Scientist: Which surface of the target does this nanobody cover?

The target is a bacterial EndoU nuclease domain-containing protein from Gammaproteobacteria: MKADYTKKGKPTGGHTLLYGDVRIVPGTESVPDVAGVYKATIQVPDPANPGQWITKTSNNSTNTMFPKEWDEIRVKTEVDAAWNDPNKIVQGDKWISVTPSGVKVEGWISPRTTVYPVYQSPKKP

The starting binder, numbered sequentially rather than by antibody convention, is: QVQLVESGGGSVQAGGSLRLSCAASGNTGRIGLLGWFRQAPGKEREGVAALDSFFDTTYYADSVKGRFTVSLDNAKNTVYLQMNSLKPEDTALYYCAAGKWRGLVPGLDPSSYDYWGQGTQVTVSA

Here is the predicted structure of the unmutated complex.
């Protein structure tokens, strides 16, 4: 959820604006999906150059974001409910669930538990 | 609570087409499974077509594959059933159904669904 970094210093995570370590590249936000999840290109602090920001380029420079109106308590409670949902799907080290408000989430279990929202593209008949 | 309203039923000659619509309203945020069922006189209700919006999976009964298409407009919470090449044996009362997310479940099984519409009649004459 917070921004994080690989062993090589590449950005990972950053699925909320709540911690002050993520900013949106202007003009890159998608419309929110039916559950309020959106996509954007984000920037995170450069660990090698304090005070500077680097663009997260993984996943074709596209990062999923929890709904903007969710405060920290809401993110934690919705994610905890998704993790503890008896219908959570576990396939190898990956887990998949849906929060009480209808946000689809995925993540890894190993080496540590992670979570990110999944964007549900608009559907037309 | 979720309310389902079907429309688009009617009478058509064999070989014709109809498009059914089902609008879902109410507390729909946890709805992931939308399906169409039918019941002909003297027969048990059977699954026709369904769509899981979280996994983008579609389900079709063997008797309708290639002729019927289920689709979703998720901004309108409306599921459609396009029925082409209709046959007299397609004559039935068609029901829309909606299910709360329960992981991966059988899409044509009525037990996967929590909410049901009142049904719309489709009649196909020879």
């Amino acid at each position: 959820m917070k921004a994080d970094y690989t062993k090589k210093g590449k950005p990972t995570g950053g699925h909320t604006l709540l911690y002050g370590d993520v900013r949106i590249v202007p003009g890159t936000e998608s419309v929110p999906d039916v559950a309020g999840v959106y996509k954007a290109t984000i920037q995170v602090p450069d660990p090698a150059n304090p005070g500077q920001w680097i663009t997260k380029t993984s996943n074709n420079s596209t990062n999923t974001m929890f709904p903007k109106e969710w405060d920290e308590i809401r993110v934690k409670t919705e994610v905890d409910a998704a993790w503890n949902d008896p219908n959570k799907i576990v396939q190898g080290d990956k887990w998949i669930s849906v929060t009480p408000s209808g946000v689809k989430v995925e993540g890894w279990i190993s080496p540590r538990t992670t979570v990110y929202p999944v964007y549900q593209s608009p559907k037309k008949p | 609570q979720v309310q389902l309203v079907e429309s688009g039923g009617g009478s058509v000659q064999a070989g014709g087409s109809l498009r059914l619509s089902c609008a879902a309203s109410g507390n729909t945020g946890r709805i992931g499974l939308l399906g169409w069922f039918r019941q002909a006189p003297g027969k048990e209700r059977e699954g026709v077509a369904a769509l899981d919006s979280f996994f983008d999976t579609t389900y079709y009964a063997d008797s309708v594959k290639g002729r019927f298409t289920v689709s979703l407009d998720n901004a309108k919470n409306t599921v459609y059933l396009q029925m082409n090449s209709l046959k007299p044996e397609d004559t039935a009362l068609y029901y829309c159904a909606a299910g709360k997310w329960r992981g991966l479940v059988p899409g044509l099984d009525p037990s996967s669904y929590d909410y049901w519409g009142q049904g719309t009649q489709v009649t196909v004459s020879a």

Colleague: It covers a partly hydrophobic patch of strands, the neighbouring loops and the lysine-rich tail. Every structure and outcome here is computed, not measured. Each variant is built on the baseline, the best design so far, and its replacements carry forward only if predicted binding improves.

Scientist: Is S53Y with R102W and G103H an upgrade over the starting baseline?

Colleague: Binder Ser53 grazes target Gln120 and Lys123, while Arg102 and Gly103 brush target Asn87. No, it's a predicted downgrade, with no reliable placement on the target. The larger CDR3 residues may fit poorly, but no replacement is isolated.

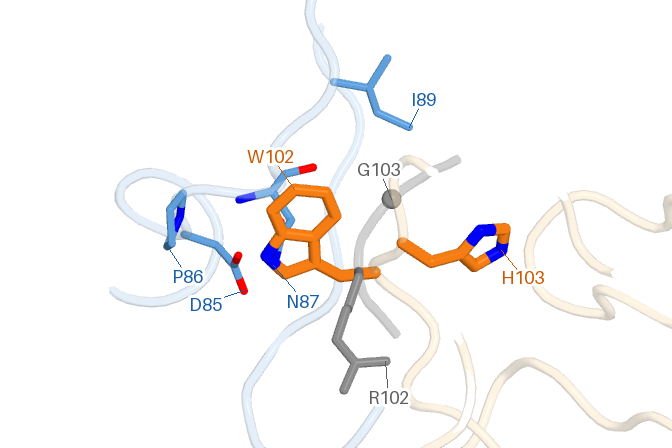
R102W and G103H overlaid on the baseline pose near target Asn87 and Ile89, with old side chains gray, new ones orange and target residues blue. These views use one predicted model apiece and draw its polar contacts as dashes; a bond that most other predictions lack is treated as absent in the text.

Scientist: After F54H and D56E, is it predicted to bind more or less avidly?

Colleague: In CDR2, Phe54 rests against target Val98 and Gln120, and Asp56 forms a salt bridge with target Lys123. Less avidly, the prediction suggests, and the pose is uncertain. Glutamate keeps the charge, but histidine may suit the hydrophobic valine less well.

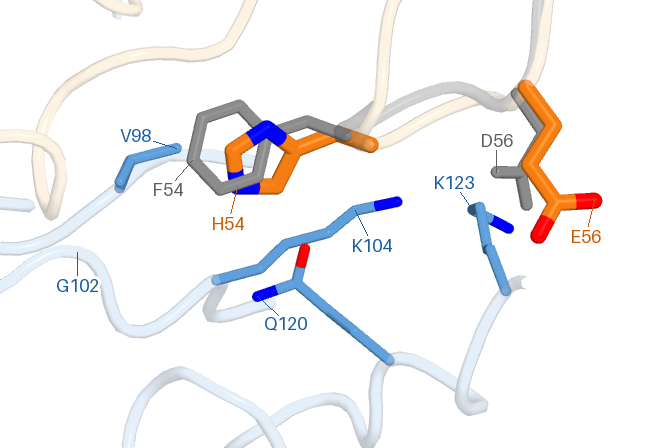
F54H and D56E overlaid on the baseline pose near target Val98 and Lys123.

Scientist: What happens to computed affinity with G29L, K100D and P110A?

Colleague: Gly29 in CDR1 skims target Ser101 and Gly102; Lys100 and Pro110 in CDR3 make no lasting contact. Predicted affinity falls. No dependable pose emerges, though losing a glycine and a proline could reshape the loops.

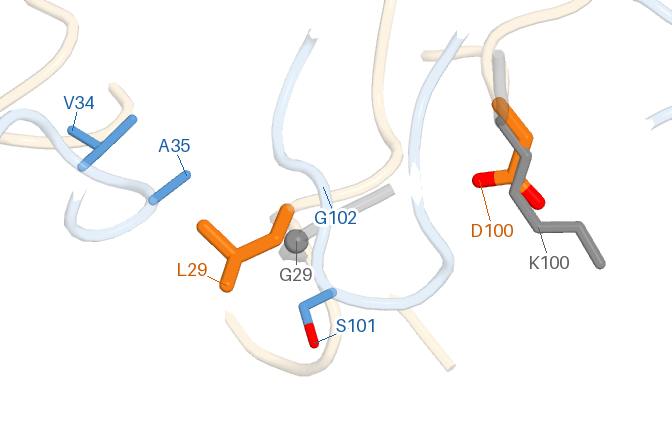
G29L and K100D, with target Val34, Ser101 and Gly102.

Scientist: Is R30K with F55I and R102S an upgrade?

Colleague: Arg30 in CDR1 pairs with target Asp85 and hydrogen-bonds to the target backbone at Val98 and Thr99. Binder Phe55 covers target Ile89 and Ile96. No, it's a predicted downgrade, without a clear pose. Lysine stays positive but probably cannot reproduce arginine's spread of hydrogen bonds.

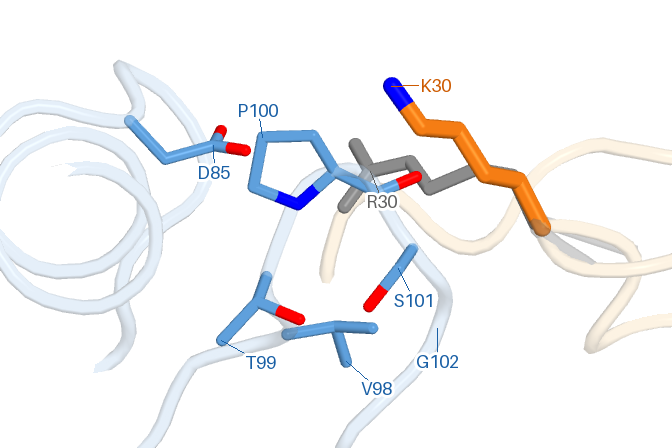
R30K overlaid on the baseline pose near target Asp85, Val98 and Thr99.

Scientist: Is modelled binding more or less avid after R30Q and F54H?

Colleague: Both original residues engage target Val98. Less avid, by prediction, and the new contacts are unresolved. Neutral glutamine cannot keep the salt bridge, which may contribute.

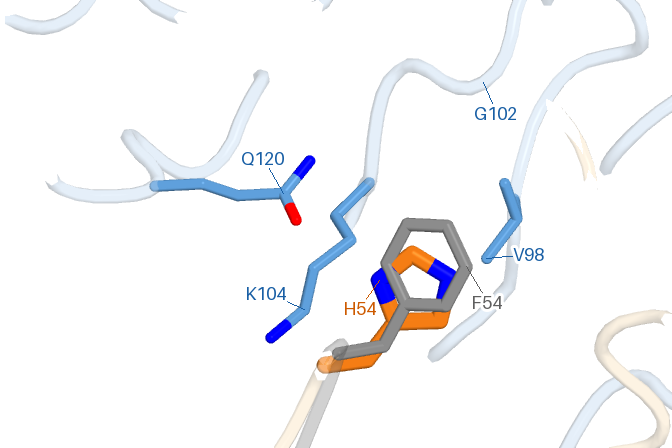
F54H, with target Val98, Lys104 and Gln120.

Scientist: What do W101Y and G103L do to predicted affinity?

Colleague: Trp101 in CDR3 lies against target Asn87, Ser97 and Val98, with Gly103 just reaching target Asn87 and Ile89. Modelled affinity falls, and placement is doubtful. Tyrosine may cover too little surface, or leucine may crowd the loop.

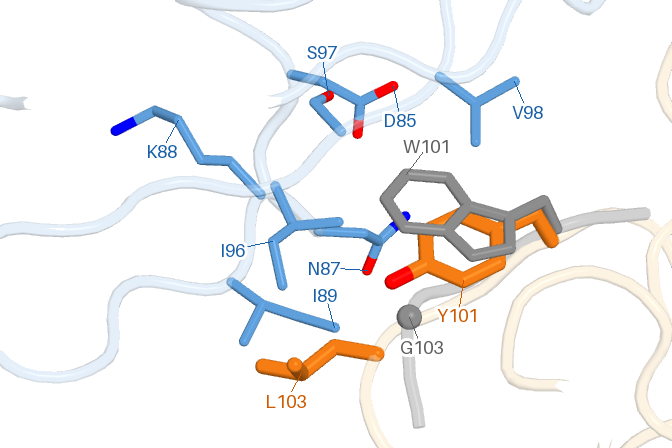
W101Y and G103L overlaid on the baseline pose near target Asn87, Ile89 and Val98.

Scientist: Are S53D and F55P an upgrade?

Colleague: Binder Ser53 skirts the target's tail, and Phe55 covers its isoleucine pair. No, a downgrade is predicted, with no settled pose. Proline removes the aromatic ring and could distort CDR2.

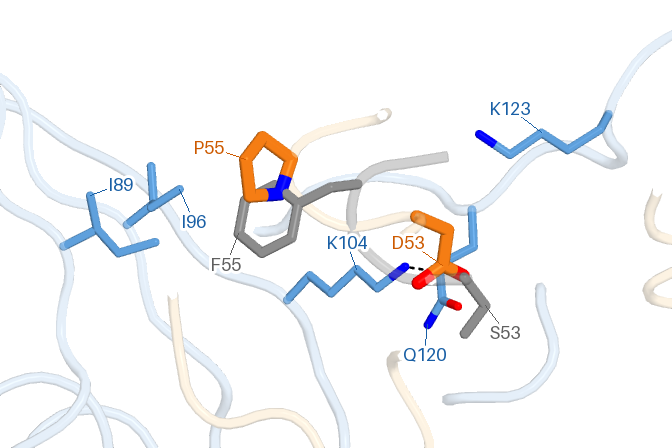
F55P and S53D, with target Ile89, Ile96 and Gln120.

Scientist: After G29N and D56Y, is it expected to bind more or less avidly?

Colleague: Binder Gly29 lightly meets a target loop, while Asp56 pairs with target Lys123. Less avidly, the model suggests. The geometry is uncertain, but losing a negative charge beside the basic tail could matter.

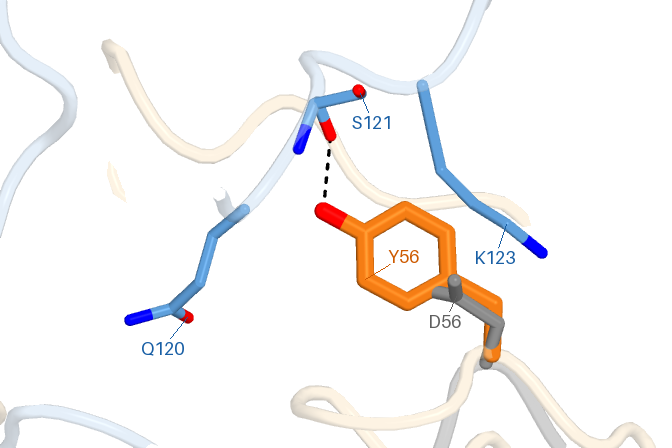
D56Y, with target Gln120, Ser121 and Lys123.

Scientist: How does predicted affinity respond to G29M, R30I and F54L?

Colleague: The original residues line the target stretch from Val98 to Lys104. Computed affinity falls, leaving no trustworthy pose. Added hydrophobic bulk probably cannot substitute for arginine's polar bonds and phenylalanine's flat ring.

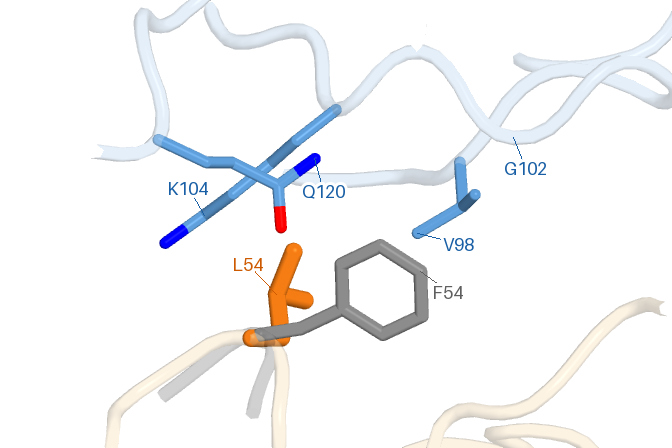
F54L overlaid on the baseline pose near target Val98 and Gln120.

Scientist: Is G29K with R30M an upgrade?

Colleague: Binder Gly29 borders target Ser101, and Arg30 holds target Asp85. No, it's a predicted downgrade, with the placement unresolved. A positive charge one position over apparently does not stand in for arginine.

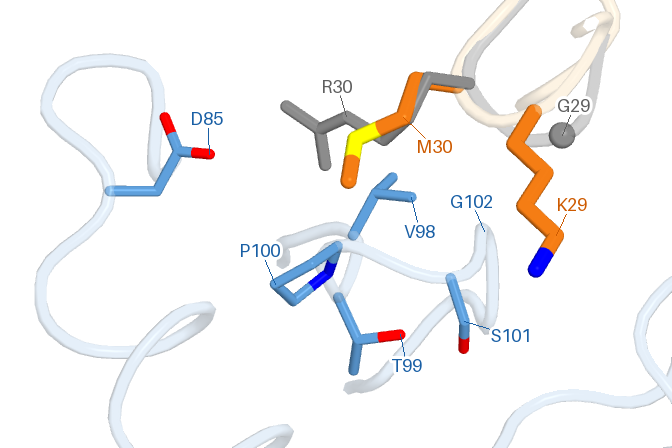
R30M and G29K overlaid on the baseline pose near target Asp85 and Ser101.

Scientist: Do R102D and L104F make modelled binding more or less avid?

Colleague: In CDR3, Arg102 grazes target Asn87 and Leu104 leans on target Ile89. Less avid, the prediction indicates, with no convincing pose. Aspartate might repel target Asp85, or phenylalanine might fit awkwardly.

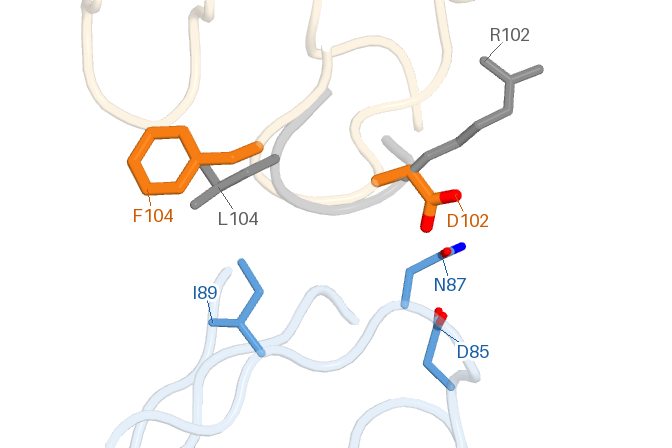
L104F and R102D overlaid on the baseline pose near target Asp85, Asn87 and Ile89.

Scientist: What happens to computed affinity with S53Y and L104K?

Colleague: Binder Ser53 hardly reaches target Gln120 and Lys123, while Leu104 sits against target Ile89. Predicted affinity rises sharply, and this becomes the baseline.

Binder Tyr53 now lies against target Gln120 and Lys124, and Phe54 gains packing against target Lys104. The binder's own Lys104 only brushes target Ile89, and framework Ser71 loses target Pro125. The tyrosine ring plausibly gives the tail a broad surface to rest on. Yet S53Y also appears in the losing variant with R102W and G103H, so its partners matter, and neither replacement earns sole credit.

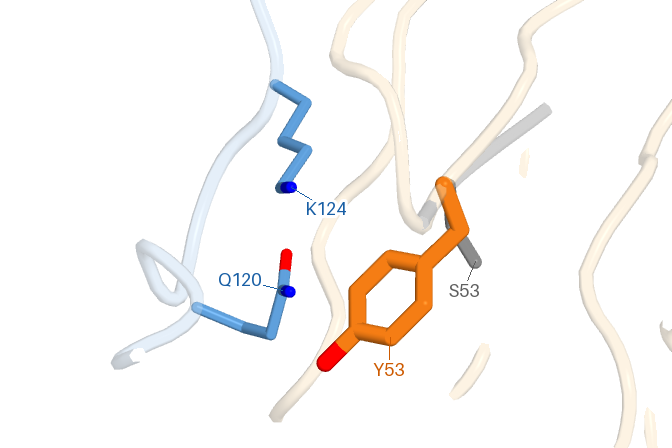
S53Y, with target Gln120 and Lys124.

Scientist: Are F55M and V105T an upgrade over that baseline?

Colleague: Binder Phe55 covers target Ile89 and Ile96; Val105 in CDR3 has no stable contact. Yes, it's a predicted upgrade, and both carry forward.

Met55 keeps both isoleucine contacts, while Thr105 stays unengaged. Binder Tyr53 gains a backbone hydrogen bond with target Gln120, Ser71 regains target Pro125, and framework Asn74 loses packing against target Pro122. Flexible methionine may mould better to the branched side chains, though threonine could help indirectly.

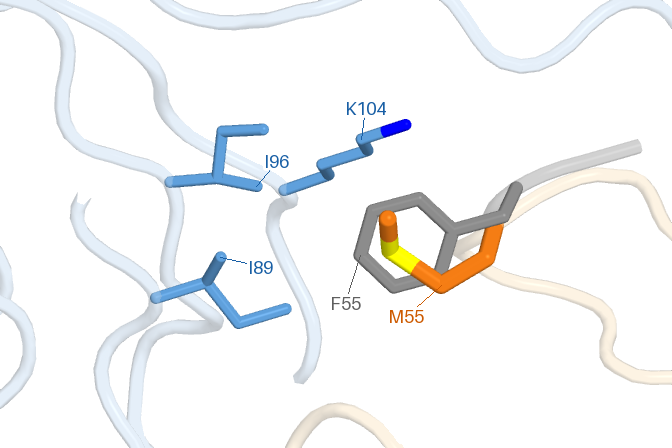
F55M, with target Ile89, Ile96 and Lys104.

Scientist: After F54Y and G103A, is it predicted to bind more or less avidly?

Colleague: Binder Phe54 nestles against target Val98 and Lys104, while Gly103 skims target Asn87 and Ile89. Less avidly, according to the model, so the baseline stands.

Tyr54 keeps those contacts and adds a hydrogen bond to the backbone of target Gly102, and Ala103 meets both its neighbours more fully. These gains don't explain the loss. Stripping water from the hydroxyl or restricting the loop might cost more than they return.

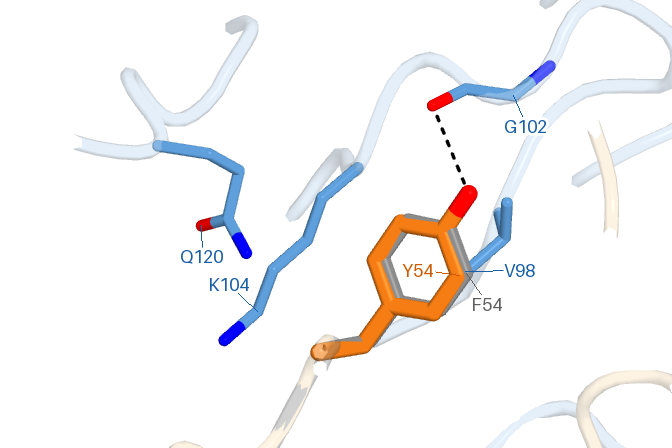
F54Y, with target Val98, Gly102 and Lys104.

Scientist: What happens to modelled affinity when T57K, T58I and K100E are introduced?

Colleague: Neither the two CDR2 threonines nor binder Lys100 contacts the target consistently. Predicted affinity rises, and all three join the baseline.

Only Ile58 makes direct contact, against target Pro125. Binder Leu51 now meets target Lys124, to which Tyr53 adds a backbone hydrogen bond. Binder Asp56 shifts its salt bridge from target Lys123 to Lys124, while framework Ser71 and Leu72 lose packing against the tail. Isoleucine may give the proline a hydrophobic seat as the tail resettles, but the charge changes could also contribute.

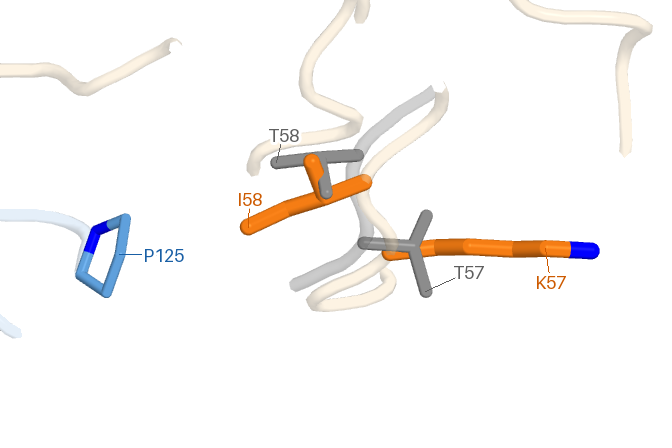
T58I and T57K, with target Pro125.

Scientist: Is R30K with R102H and G103L an upgrade?

Colleague: Binder Arg30 still bonds to target Asp85 and the nearby backbone, while Arg102 and Gly103 brush target Asn87. No, it's a large predicted downgrade, with no credible pose. Both R30K and G103L recur from losing variants, so lost hydrogen bonds and crowding remain plausible causes.

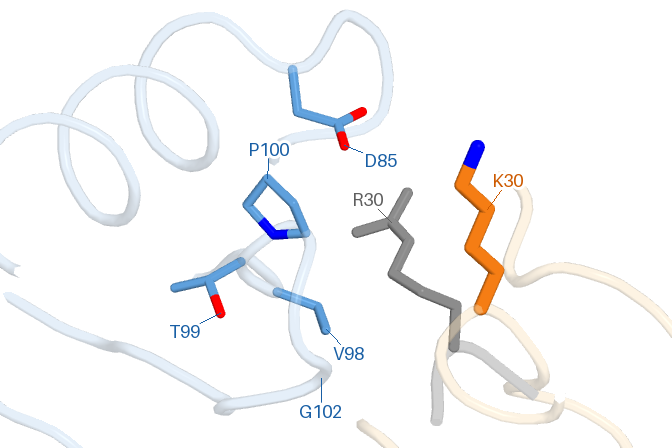
R30K overlaid on the baseline pose near target Asp85, Val98 and Thr99.

Scientist: After R30M, I58M and W101L, is computed binding more or less avid?

Colleague: Binder Arg30 engages target Asp85, Ile58 meets target Pro125, and Trp101 covers target Asn87, Ser97 and Val98. Far less avid, by prediction, and the binder cannot be placed reliably. Losing the salt bridge and the broad ring together probably undermines the contact around the strands.

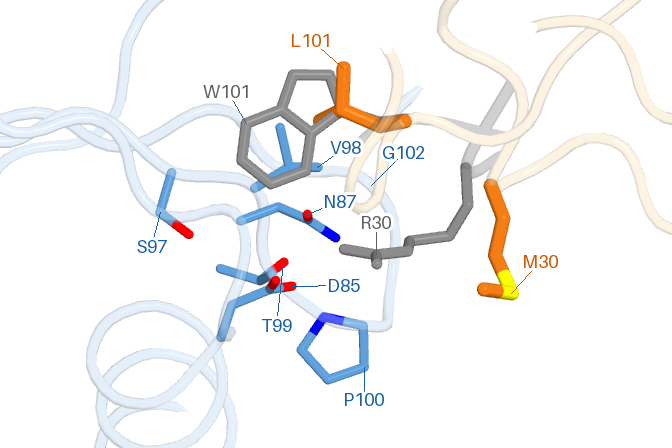
R30M and W101L overlaid on the baseline pose near target Asp85, Asn87 and Val98.

Scientist: Which design is best overall?

Colleague: The one carrying S53Y, F55M, T57K, T58I, K100E, L104K and V105T. It has a confidently modelled interface and is predicted to bind far better than the start.

Its sequence is: QVQLVESGGGSVQAGGSLRLSCAASGNTGRIGLLGWFRQAPGKEREGVAALDYFMDKIYYADSVKGRFTVSLDNAKNTVYLQMNSLKPEDTALYYCAAGEWRGKTPGLDPSSYDYWGQGTQVTVSA

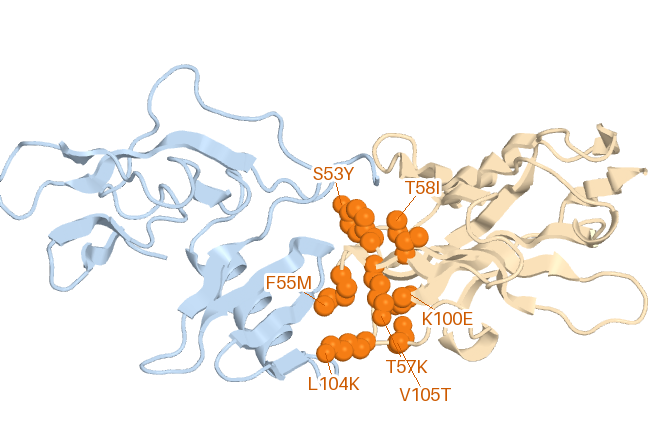
The final complex, with the target pale blue, the binder pale orange and side chains that differ from the start as orange spheres.

Scientist: What does this target want from a binder?

Colleague: Around the strands, the predictions favor arginine at binder position 30 for target Asp85 and the nearby backbone, phenylalanine at 54 and tryptophan at 101 against target Val98, and flexible, hydrophobic methionine at 55 over target Ile89 and Ile96. Along the tail, they favor tyrosine at 53 and an acid at 56 for target Lys124, with isoleucine at 58 for target Pro125. Framework Leu72 and Asn74 add backbone hydrogen bonds there.

They argue against replacing binder Arg30, Phe54 or Trp101, or enlarging Gly29 or Gly103, even where that adds contacts. Because replacements always come in groups, each single-position preference remains an inference.